The target was the HNH endonuclease from Turneriella parva.

Target sequence: MFYSLMGSGDSYKFTAKDFYTLLDKQQYRCRLSGRELTPENTDGEHILPLELGGQHQPENICLVVRDVARLKRHLTEQAVVELCYDILKNRGLEFDFNVSKVS

Starting nanobody, numbered sequentially along the chain: EVQLVESGGGQVETGGSLRLSCQASGSDFSSRFMAWFRQRPGKEREFVATISSKDGTTTYGSSVKGRFTISRDNAKSTVYLQMNSLKPEDTAVYYCYALHMFQQSWGQGTQVTVSS

Predicted starting complex, target first:
């Protein structure tokens, strides 16, 4: 059960075929973090959040590691990436990270 | 890689109508989730209307439901937004959006201005 997709309505049901199709397309890697997807750590995620007009349809679903889904919640990918950059910019050196934007 | 070009914006009086068009480049238009968003002055970009590829299901923002209609013409690789009963609050830059194969794309936007 993909908890991030719960409450999406009844018009479309995400199937096992859809899941394996997405895994193959994503080469078993999390869409956002690039971490390896396993049966135990995978969650489904709406690419355009429902709160921002996205629909619960196969073209709007990707696979991520569950920890990423929990961090992202209803944010867009852009918002999550910008937030992660801000965190690393502010605190990254304490953890041996040094980041900068490319042009 | 998708290029989206909006057209049909302009000035119109309250109560009037406009039809926006968004021409999409590239193959596989019929497989693309398409949407319209808008950005009103001083506000964040908000969704207006969406149309799925799989079954053509449409959704609308609460402020436009009943007045706006999204549609698509796959033969012309075009999505439309018919805007009726326009209000000054509908003044915004309107953006076309496409989602396919995990790639999100935005158009450059077209200005709609509704005068009192």
């Amino acid at each position: 059960m993909f908890y991030s997709l719960m409450g999406s309505g009844d018009s479309y049901k995400f199937t096992a075929k859809d899941f394996y199709t997405l895994l193959d397309k994503q080469q078993y890697r999390c869409r956002l973090s690039g971490r390896e997807l396993t049966p135990e750590n995978t969650d489904g995620e709406h690419i355009l959040p429902l709160e921002l007009g996205g629909q619960h349809q196969p073209e709007n679903i990707c696979l991520v590691v569950r920890d990423v889904a929990r961090l992202k919640r209803h944010l867009t990918e852009q918002a999550v990436v910008e937030l992660c950059y801000d965190i690393l910019k502010n605190r990254g050196l304490e953890f041996d990270f040094n980041v900068s934007k490319v042009s | 890689e998708v290029q989206l070009v909006e057209s049909g914006g302009g000035q119109v009086e309250t109560g009037g109508s406009l039809r926006l068009s968004c021409q999409a480049s590239g193959s596989d238009f019929s497989s693309r989730f398409m949407a319209w968003f808008r950005q009103r002055p001083g506000k964040e970009r908000e969704f207006v209307a969406t149309i799925s590829s799989k079954d053509g299901t449409t959704t609308y923002g609460s402020s436009v439901k009943g007045r706006f209609t999204i549609s698509r013409d796959n033969a012309k690789s075009t999505v439309y937004l018919q805007m009726n009963s326009l209000k000054p609050e509908d003044t915004a830059v309107y953006y076309c959006y496409a989602l396919h194969m995990f790639q999100q794309s935005w158009g450059q936007g077209t200005q709609v201005t509704v005068s009192s």

Every structure here was computed, and every outcome comes from assessing those modelled interfaces rather than from a measurement.

Round 1 made the swaps R32Y+K54R, for a predicted gain. Binder position 32, in CDR1, made no consistent contact before or after. In CDR2, K54 had rested against the target's P58. Arginine kept that contact, reached target Y12, and hydrogen-bonded to Q57 and, through the backbone, to E59. Its broad, flat tip can both cover a surface and donate hydrogen bonds, making it the likelier contributor, though neither swap was tested alone. The pair became the incumbent.

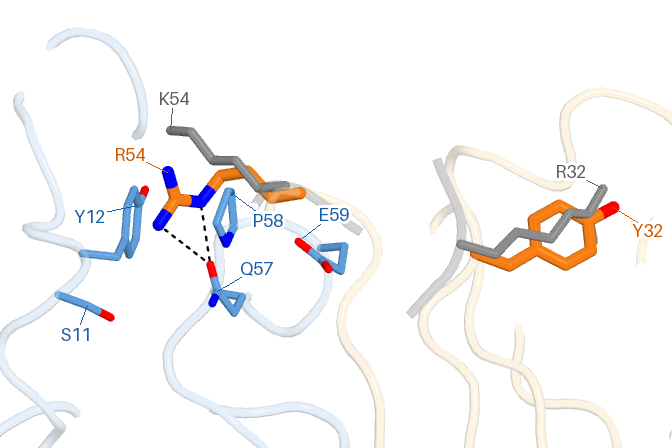
K54R and R32Y near target Y12, Q57, P58 and E59, with old side chains in gray, new ones in orange and target residues in blue. In every panel, a dashed line is a polar contact in that particular model; a bond that most other predictions lack is treated as absent in the text.

Round 2 tried F33L+F102G, which was expected to reduce affinity. The binder's F33, in CDR1, had lain against target L48, Q55 and E59, whereas leucine only grazed the surface. F102, in CDR3, had covered target L22, K25, Q26, R31 and C62. Glycine offered only backbone hydrogen bonds, to R31 and E59. Contacts appeared elsewhere, but several in CDR2 disappeared, and the new ones apparently could not make up the difference. The incumbent stayed.

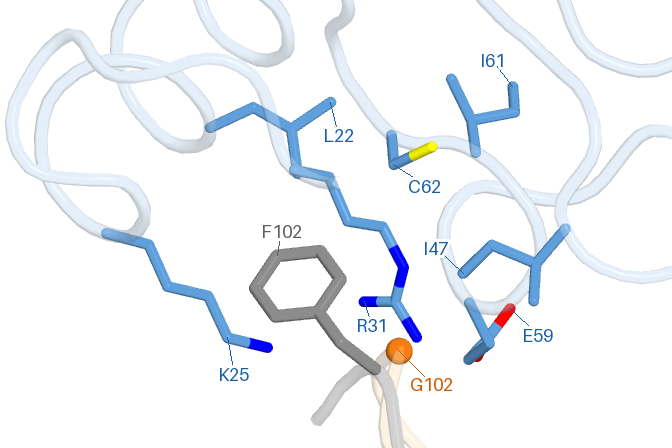
F102G beside target L22, K25, R31 and C62.

With F33W+Y97R in round 3, the result was a large predicted loss. The binder's F33 and Y97, the latter in CDR3, had both touched the target's L48. The variant could not be placed reliably on the target, so its contacts are unknown. Tryptophan may have been too bulky, or arginine's charge poorly suited to a neighboring leucine. Neither swap was kept.

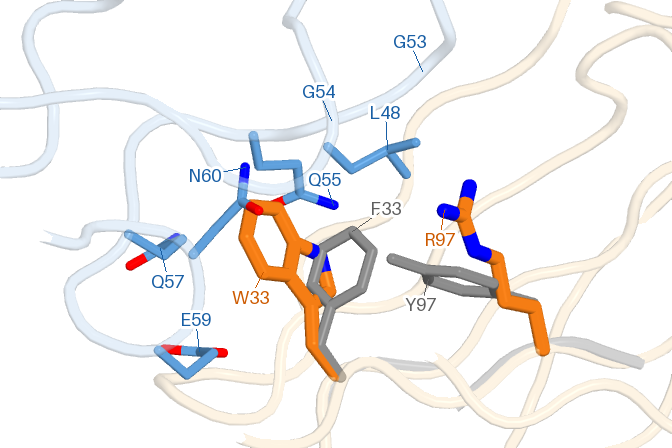
F33W and Y97R, overlaid on the earlier design's pose, near target L48, Q55 and E59.

Round 4's S53A+F102E was predicted to destabilize the complex and was dropped. Alanine at binder position 53, in CDR2, kept the backbone hydrogen bond to target E59 but lacked the hydroxyl for serine's side-chain bond. E102 retained a backbone bond to target R31 and touched I47, while giving up the ring's contacts around L22, K25 and Q26. Either sacrifice could explain the result.

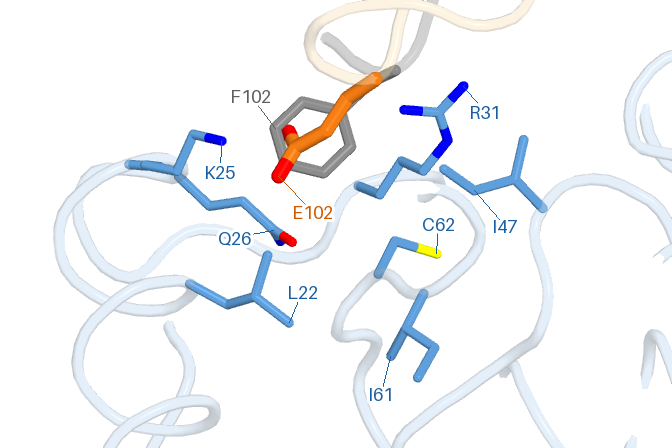
F102E among target L22, K25, Q26, R31 and I47.

In round 5, S53D+T59W was expected to reduce affinity sharply, and no dependable binding mode emerged. Aspartate put a negative charge where the binder's S53 had hydrogen-bonded to the target's E59, itself negative. Tryptophan replaced the compact CDR2 residue T59, which had sat against target Q55. Repulsion and crowding were both plausible, and the incumbent was unchanged.

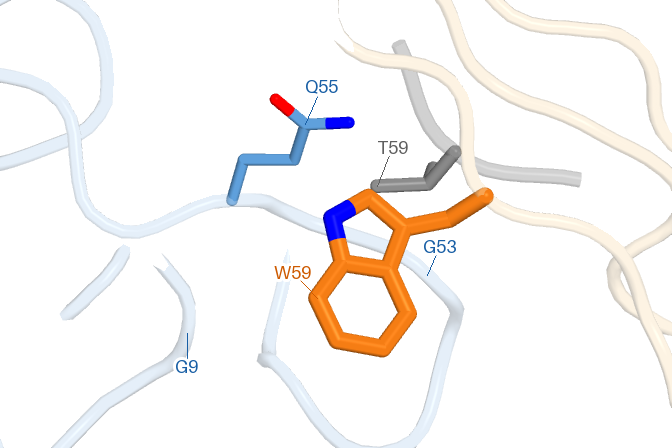
T59W near target G9, G53 and Q55.

Round 6 introduced S52L+Q103W and was discarded as a large predicted loss. The binder's S52 had nestled against target Q57, while Q103, in CDR3, had only brushed target R31. Both replacements were larger and more hydrophobic, perhaps a poor match for these polar neighbors, but the modelled complex was too uncertain to show a cause.

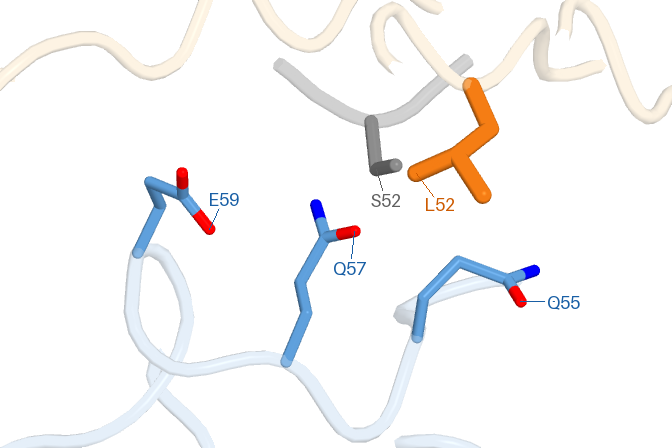
S52L beside target Q55, Q57 and E59.

T57H+L99V, in round 7, was predicted to destabilize the complex severely. In CDR2, the binder's T57 had lain against target Q55 and formed a backbone hydrogen bond with it. In CDR3, L99 had contacted target I47 and N60. Histidine needs more room than threonine, and valine has less reach than leucine, so either might have spoiled a close fit. The variant had no trustworthy placement, and the incumbent remained.

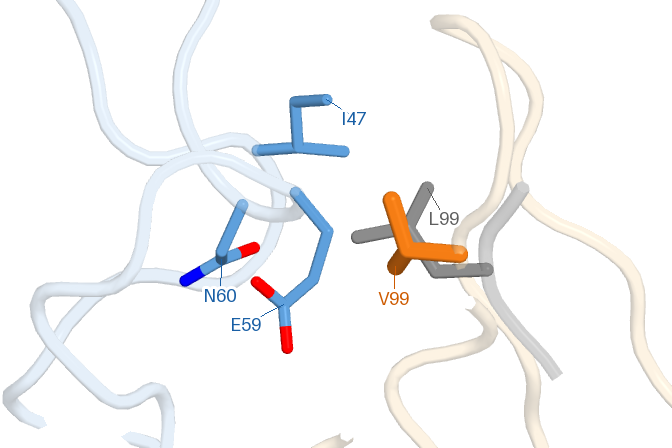
L99V next to target I47, E59 and N60.

Round 8 combined F33L+T57S, giving a large predicted loss and no reliable complex. Both swaps trimmed binder side chains that had touched target Q55. F33L had still allowed a defined complex in round 2, which casts suspicion on the removal of threonine's methyl group, or on shrinking both residues together. The pair was set aside.

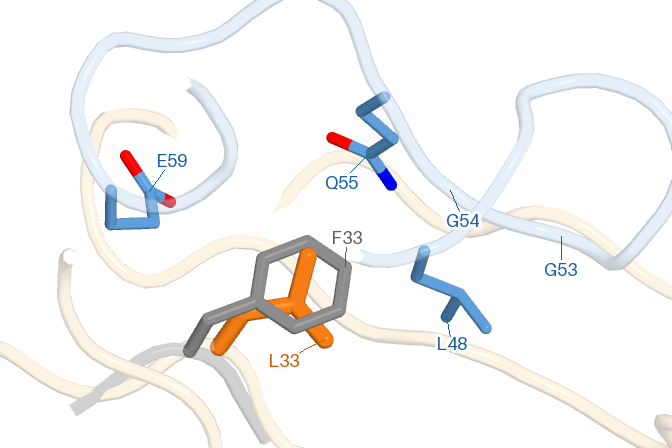
F33L near target L48, Q55 and E59.

For round 9, the swaps were S52V+D55E, and affinity was expected to fall steeply. Both CDR2 residues had met the target's Q57, S52 through close contact and D55 through a hydrogen bond. Valine removed a hydroxyl and added bulk, while glutamate kept the charge but extended it farther. This suggests that spacing matters around Q57, although the variant's position was too uncertain to check. Neither swap carried forward.

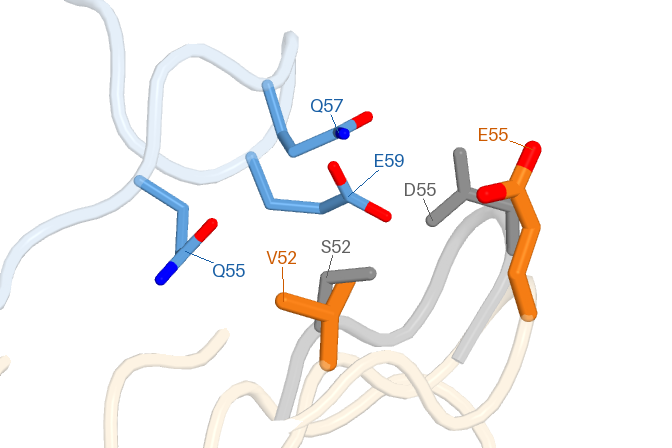
S52V and D55E around target Q55, Q57 and E59.

Round 10 tested S53Q+L99Q, which was predicted to be strongly destabilizing. Glutamine can hydrogen-bond, but it may have been too long to reproduce the bond between binder S53 and target E59. At position 99, it placed a polar amide where leucine had met the target's hydrophobic I47. No convincing arrangement was found, and the round 1 design remained the incumbent.

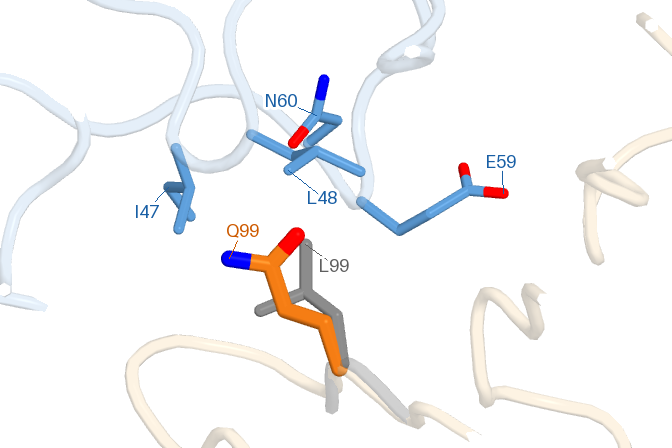
L99Q, superimposed on the earlier design's pose, near target I47, L48 and N60.

Round 11 paired F33L+F102Q and was expected to enhance affinity. The binder's L33 retained contact only with target L48. Q102, however, lay against target L22, I47 and E59, hydrogen-bonded to K25 and the backbone of P58, and made backbone bonds with R31 and E59. Some CDR2 contacts were exchanged for others.

This variant differed from round 2's only at position 102, so the predictions favored glutamine over glycine there. Its neutral amide probably suited a patch that mixes nonpolar surface with hydrogen-bond partners. Both swaps entered the incumbent.

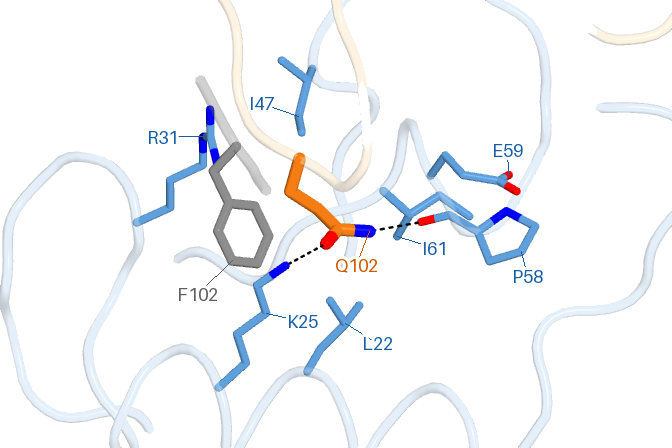
F102Q among target L22, K25, R31, I47, P58 and E59.

In round 12, D55F+T57L brought a large predicted loss and was not retained. In the new incumbent, both binder residues only skimmed target Q55, yet replacing them with hydrophobic side chains left the binding mode unresolved. Such faint contacts do not explain the size of the effect, though a change in the shape of CDR2 might.

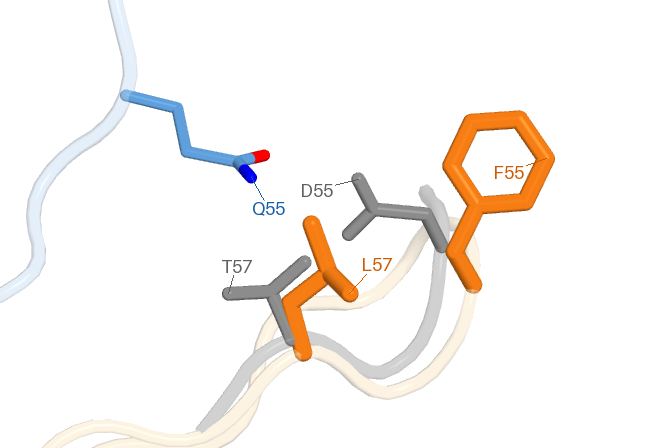
T57L and D55F, laid over the earlier design's pose, beside target Q55.

Round 13's L99A+M101W was expected to reduce affinity greatly. Alanine removed most of the binder side chain that had met target I47 and N60. Tryptophan added bulk farther along CDR3, where M101 had formed a backbone hydrogen bond with target K25. Without a credible complex, the two effects could not be separated, and the incumbent held.

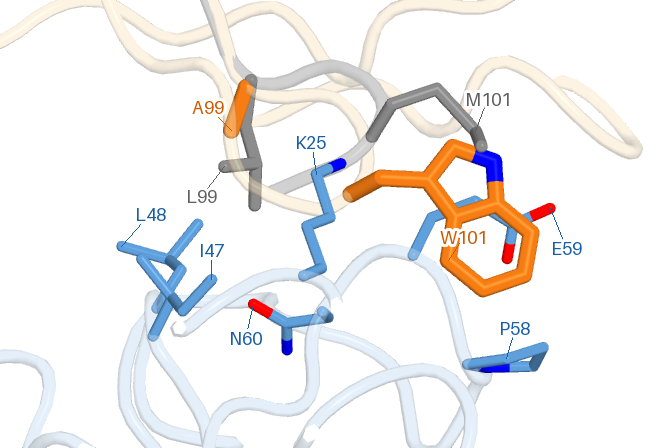
M101W and L99A, overlaid on the earlier design's pose, near target K25, I47 and N60.

The swaps in round 14, L33V+Q104R, were predicted to destabilize the complex heavily and were dropped. Valine shortened the binder side chain touching target L48. Arginine replaced a CDR3 glutamine that had hydrogen-bonded to target E77. A salt bridge with E77 was conceivable, but the target's positively charged R31 also lay nearby. The variant's placement was too doubtful to reveal either interaction.

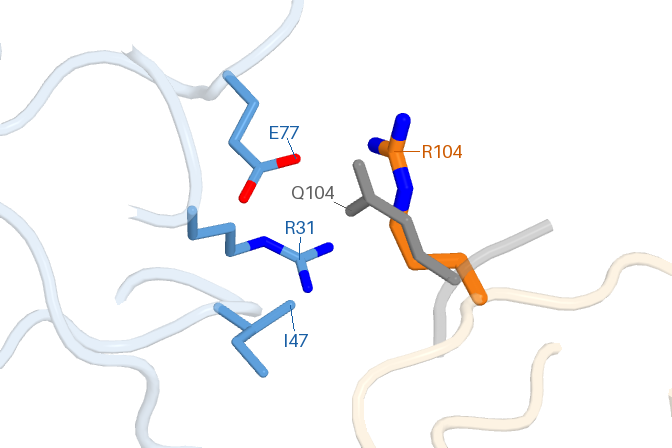
Q104R near target R31, I47 and E77.

Round 15 made R54D+L99N, a large predicted loss with no dependable complex. The binder's R54 had hydrogen-bonded to target Q57 and formed a salt bridge with E59, so aspartate probably turned attraction into repulsion. Asparagine, although close to leucine in size, put a polar group beside target I47. The round 11 design stayed in place.

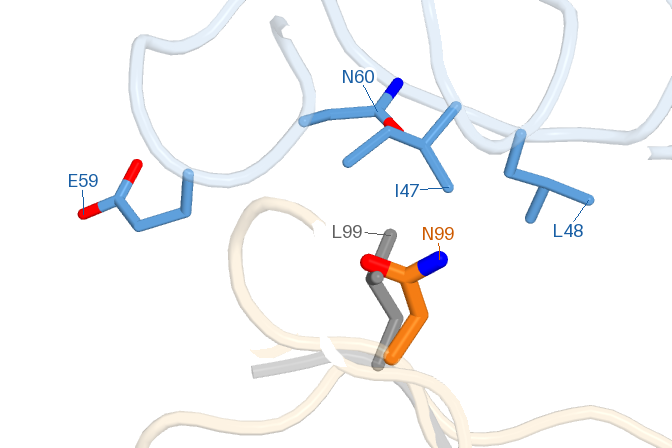
L99N, superimposed on the earlier design's pose, beside target I47 and N60.

Round 16 applied Y97L+H100N+M101W, all in CDR3, and was predicted to stabilize the complex. The binder shifted on the target. L97 gave up tyrosine's contact with target L48, and N100 lightly touched R31, I47 and E59, where histidine had made no lasting contact. W101 spread across the target's helical L22, K25 and Q26 and made backbone hydrogen bonds with R31 and E59, while binder Q102 left L22.

Tryptophan thus occupied much of the patch once covered by F102, plausibly shielding the leucine and the nonpolar stems of its neighbors. Since M101W had also appeared in round 13, its value seemed to depend on context, perhaps on keeping L99. All three swaps joined the incumbent.

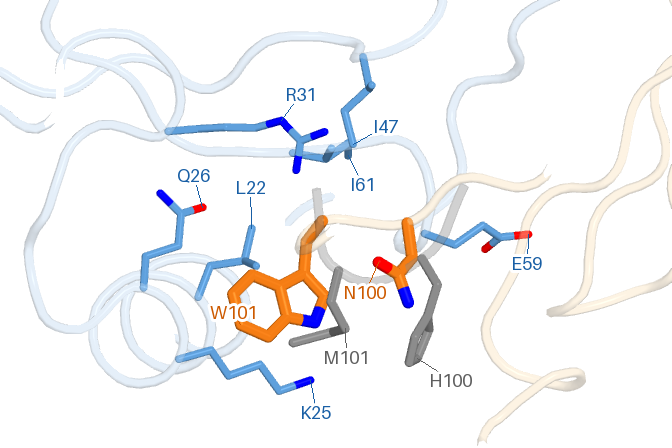
M101W and H100N, with the old binder laid onto the new pose, near target L22, K25, Q26 and R31.

With L33F+Q104S, round 17 produced a predicted gain. The restored binder F33 kept leucine's contacts with target Q55, E59 and N60 and added G54, where the lack of a side chain lets a flat ring approach the backbone. Q104 had only grazed target I47 and E77, but the shorter serine hydrogen-bonded to R31 and E77. Binder S52 lost a hydrogen bond to target E59. Either swap could have contributed, and both were carried forward.

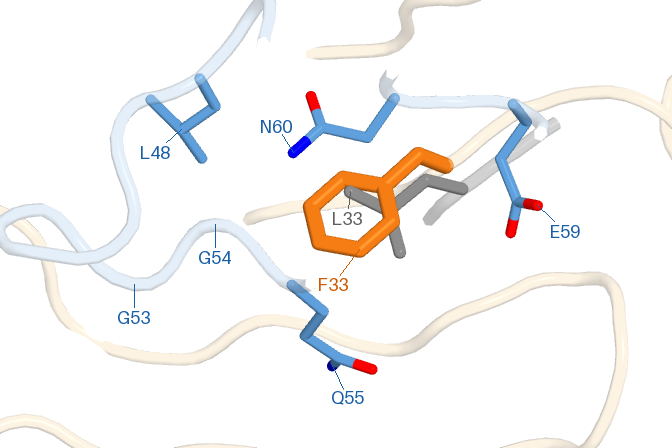
L33F against target G54, Q55, E59 and N60.

Round 18 tried N100L+S104M, which was expected to reduce affinity substantially. The binder's N100 had made a backbone hydrogen bond to target R31, and S104 had bonded to R31 and E77. Methionine could not replace serine's hydroxyl, and leucine may have disturbed the loop's shape. The variant could not be positioned with any certainty, so the incumbent stood.

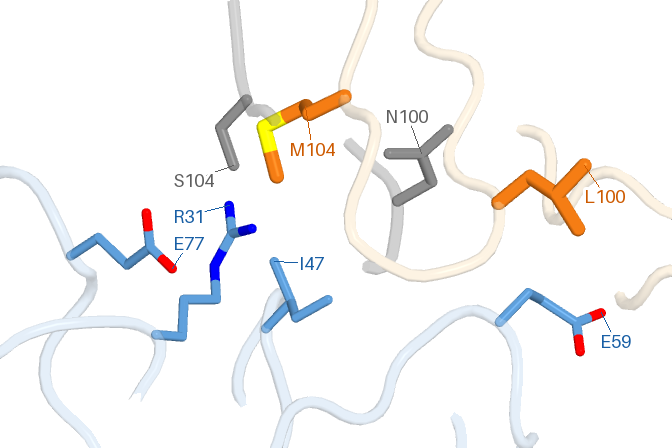
S104M and N100L near target R31, I47, E59 and E77.

The best design overall came from round 17. It carried R32Y+K54R+Y97L+H100N+M101W+F102Q+Q104S, with position 33 back to phenylalanine, and represented a large predicted gain over the start, with a confidently modelled interface.

Final sequence: EVQLVESGGGQVETGGSLRLSCQASGSDFSSYFMAWFRQRPGKEREFVATISSRDGTTTYGSSVKGRFTISRDNAKSTVYLQMNSLKPEDTAVYYCLALNWQQSSWGQGTQVTVSS

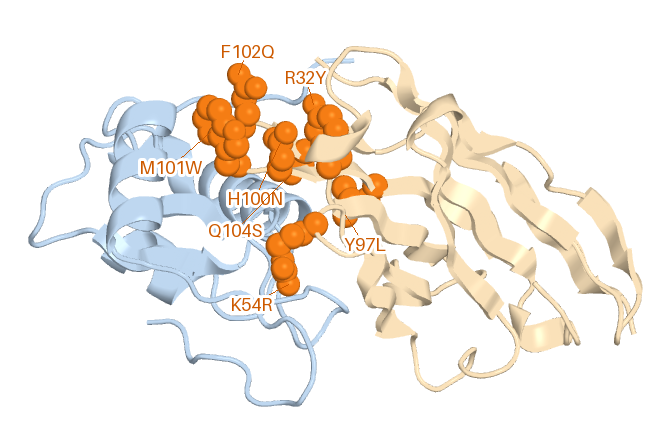
The final complex, with the target in pale blue, the binder in pale orange and side chains that differ from the start as orange spheres.

Against this target, the predictions favor a closely fitted, polar CDR2 along the loop from G53 to E59. That means compact hydrogen-bonding residues at binder positions T50, S52, S53, D55, T57 and T59, plus a long, positive R54 reaching target Y12, Q57, P58 and E59. Around these, they favor hydrophobic support: binder F33 against target G54, Q55, E59 and N60, and the framework's F37 and F47 against target L48 and L52, respectively.

In CDR3, the favored arrangement has binder L99 against target I47 and N60, a broad aromatic W101 over the helix bearing L22, K25 and Q26, and a small polar S104 between target R31 and E77. The backbone at binder positions 100 and 101 also hydrogen-bonds to R31.

The predictions argue against negative charge facing target E59, bulky or hydrophobic replacements for the small CDR2 residues, and smaller or polar replacements for binder L99. Because swaps always came in combination, these preferences are better supported as a pattern than as rules for any single position.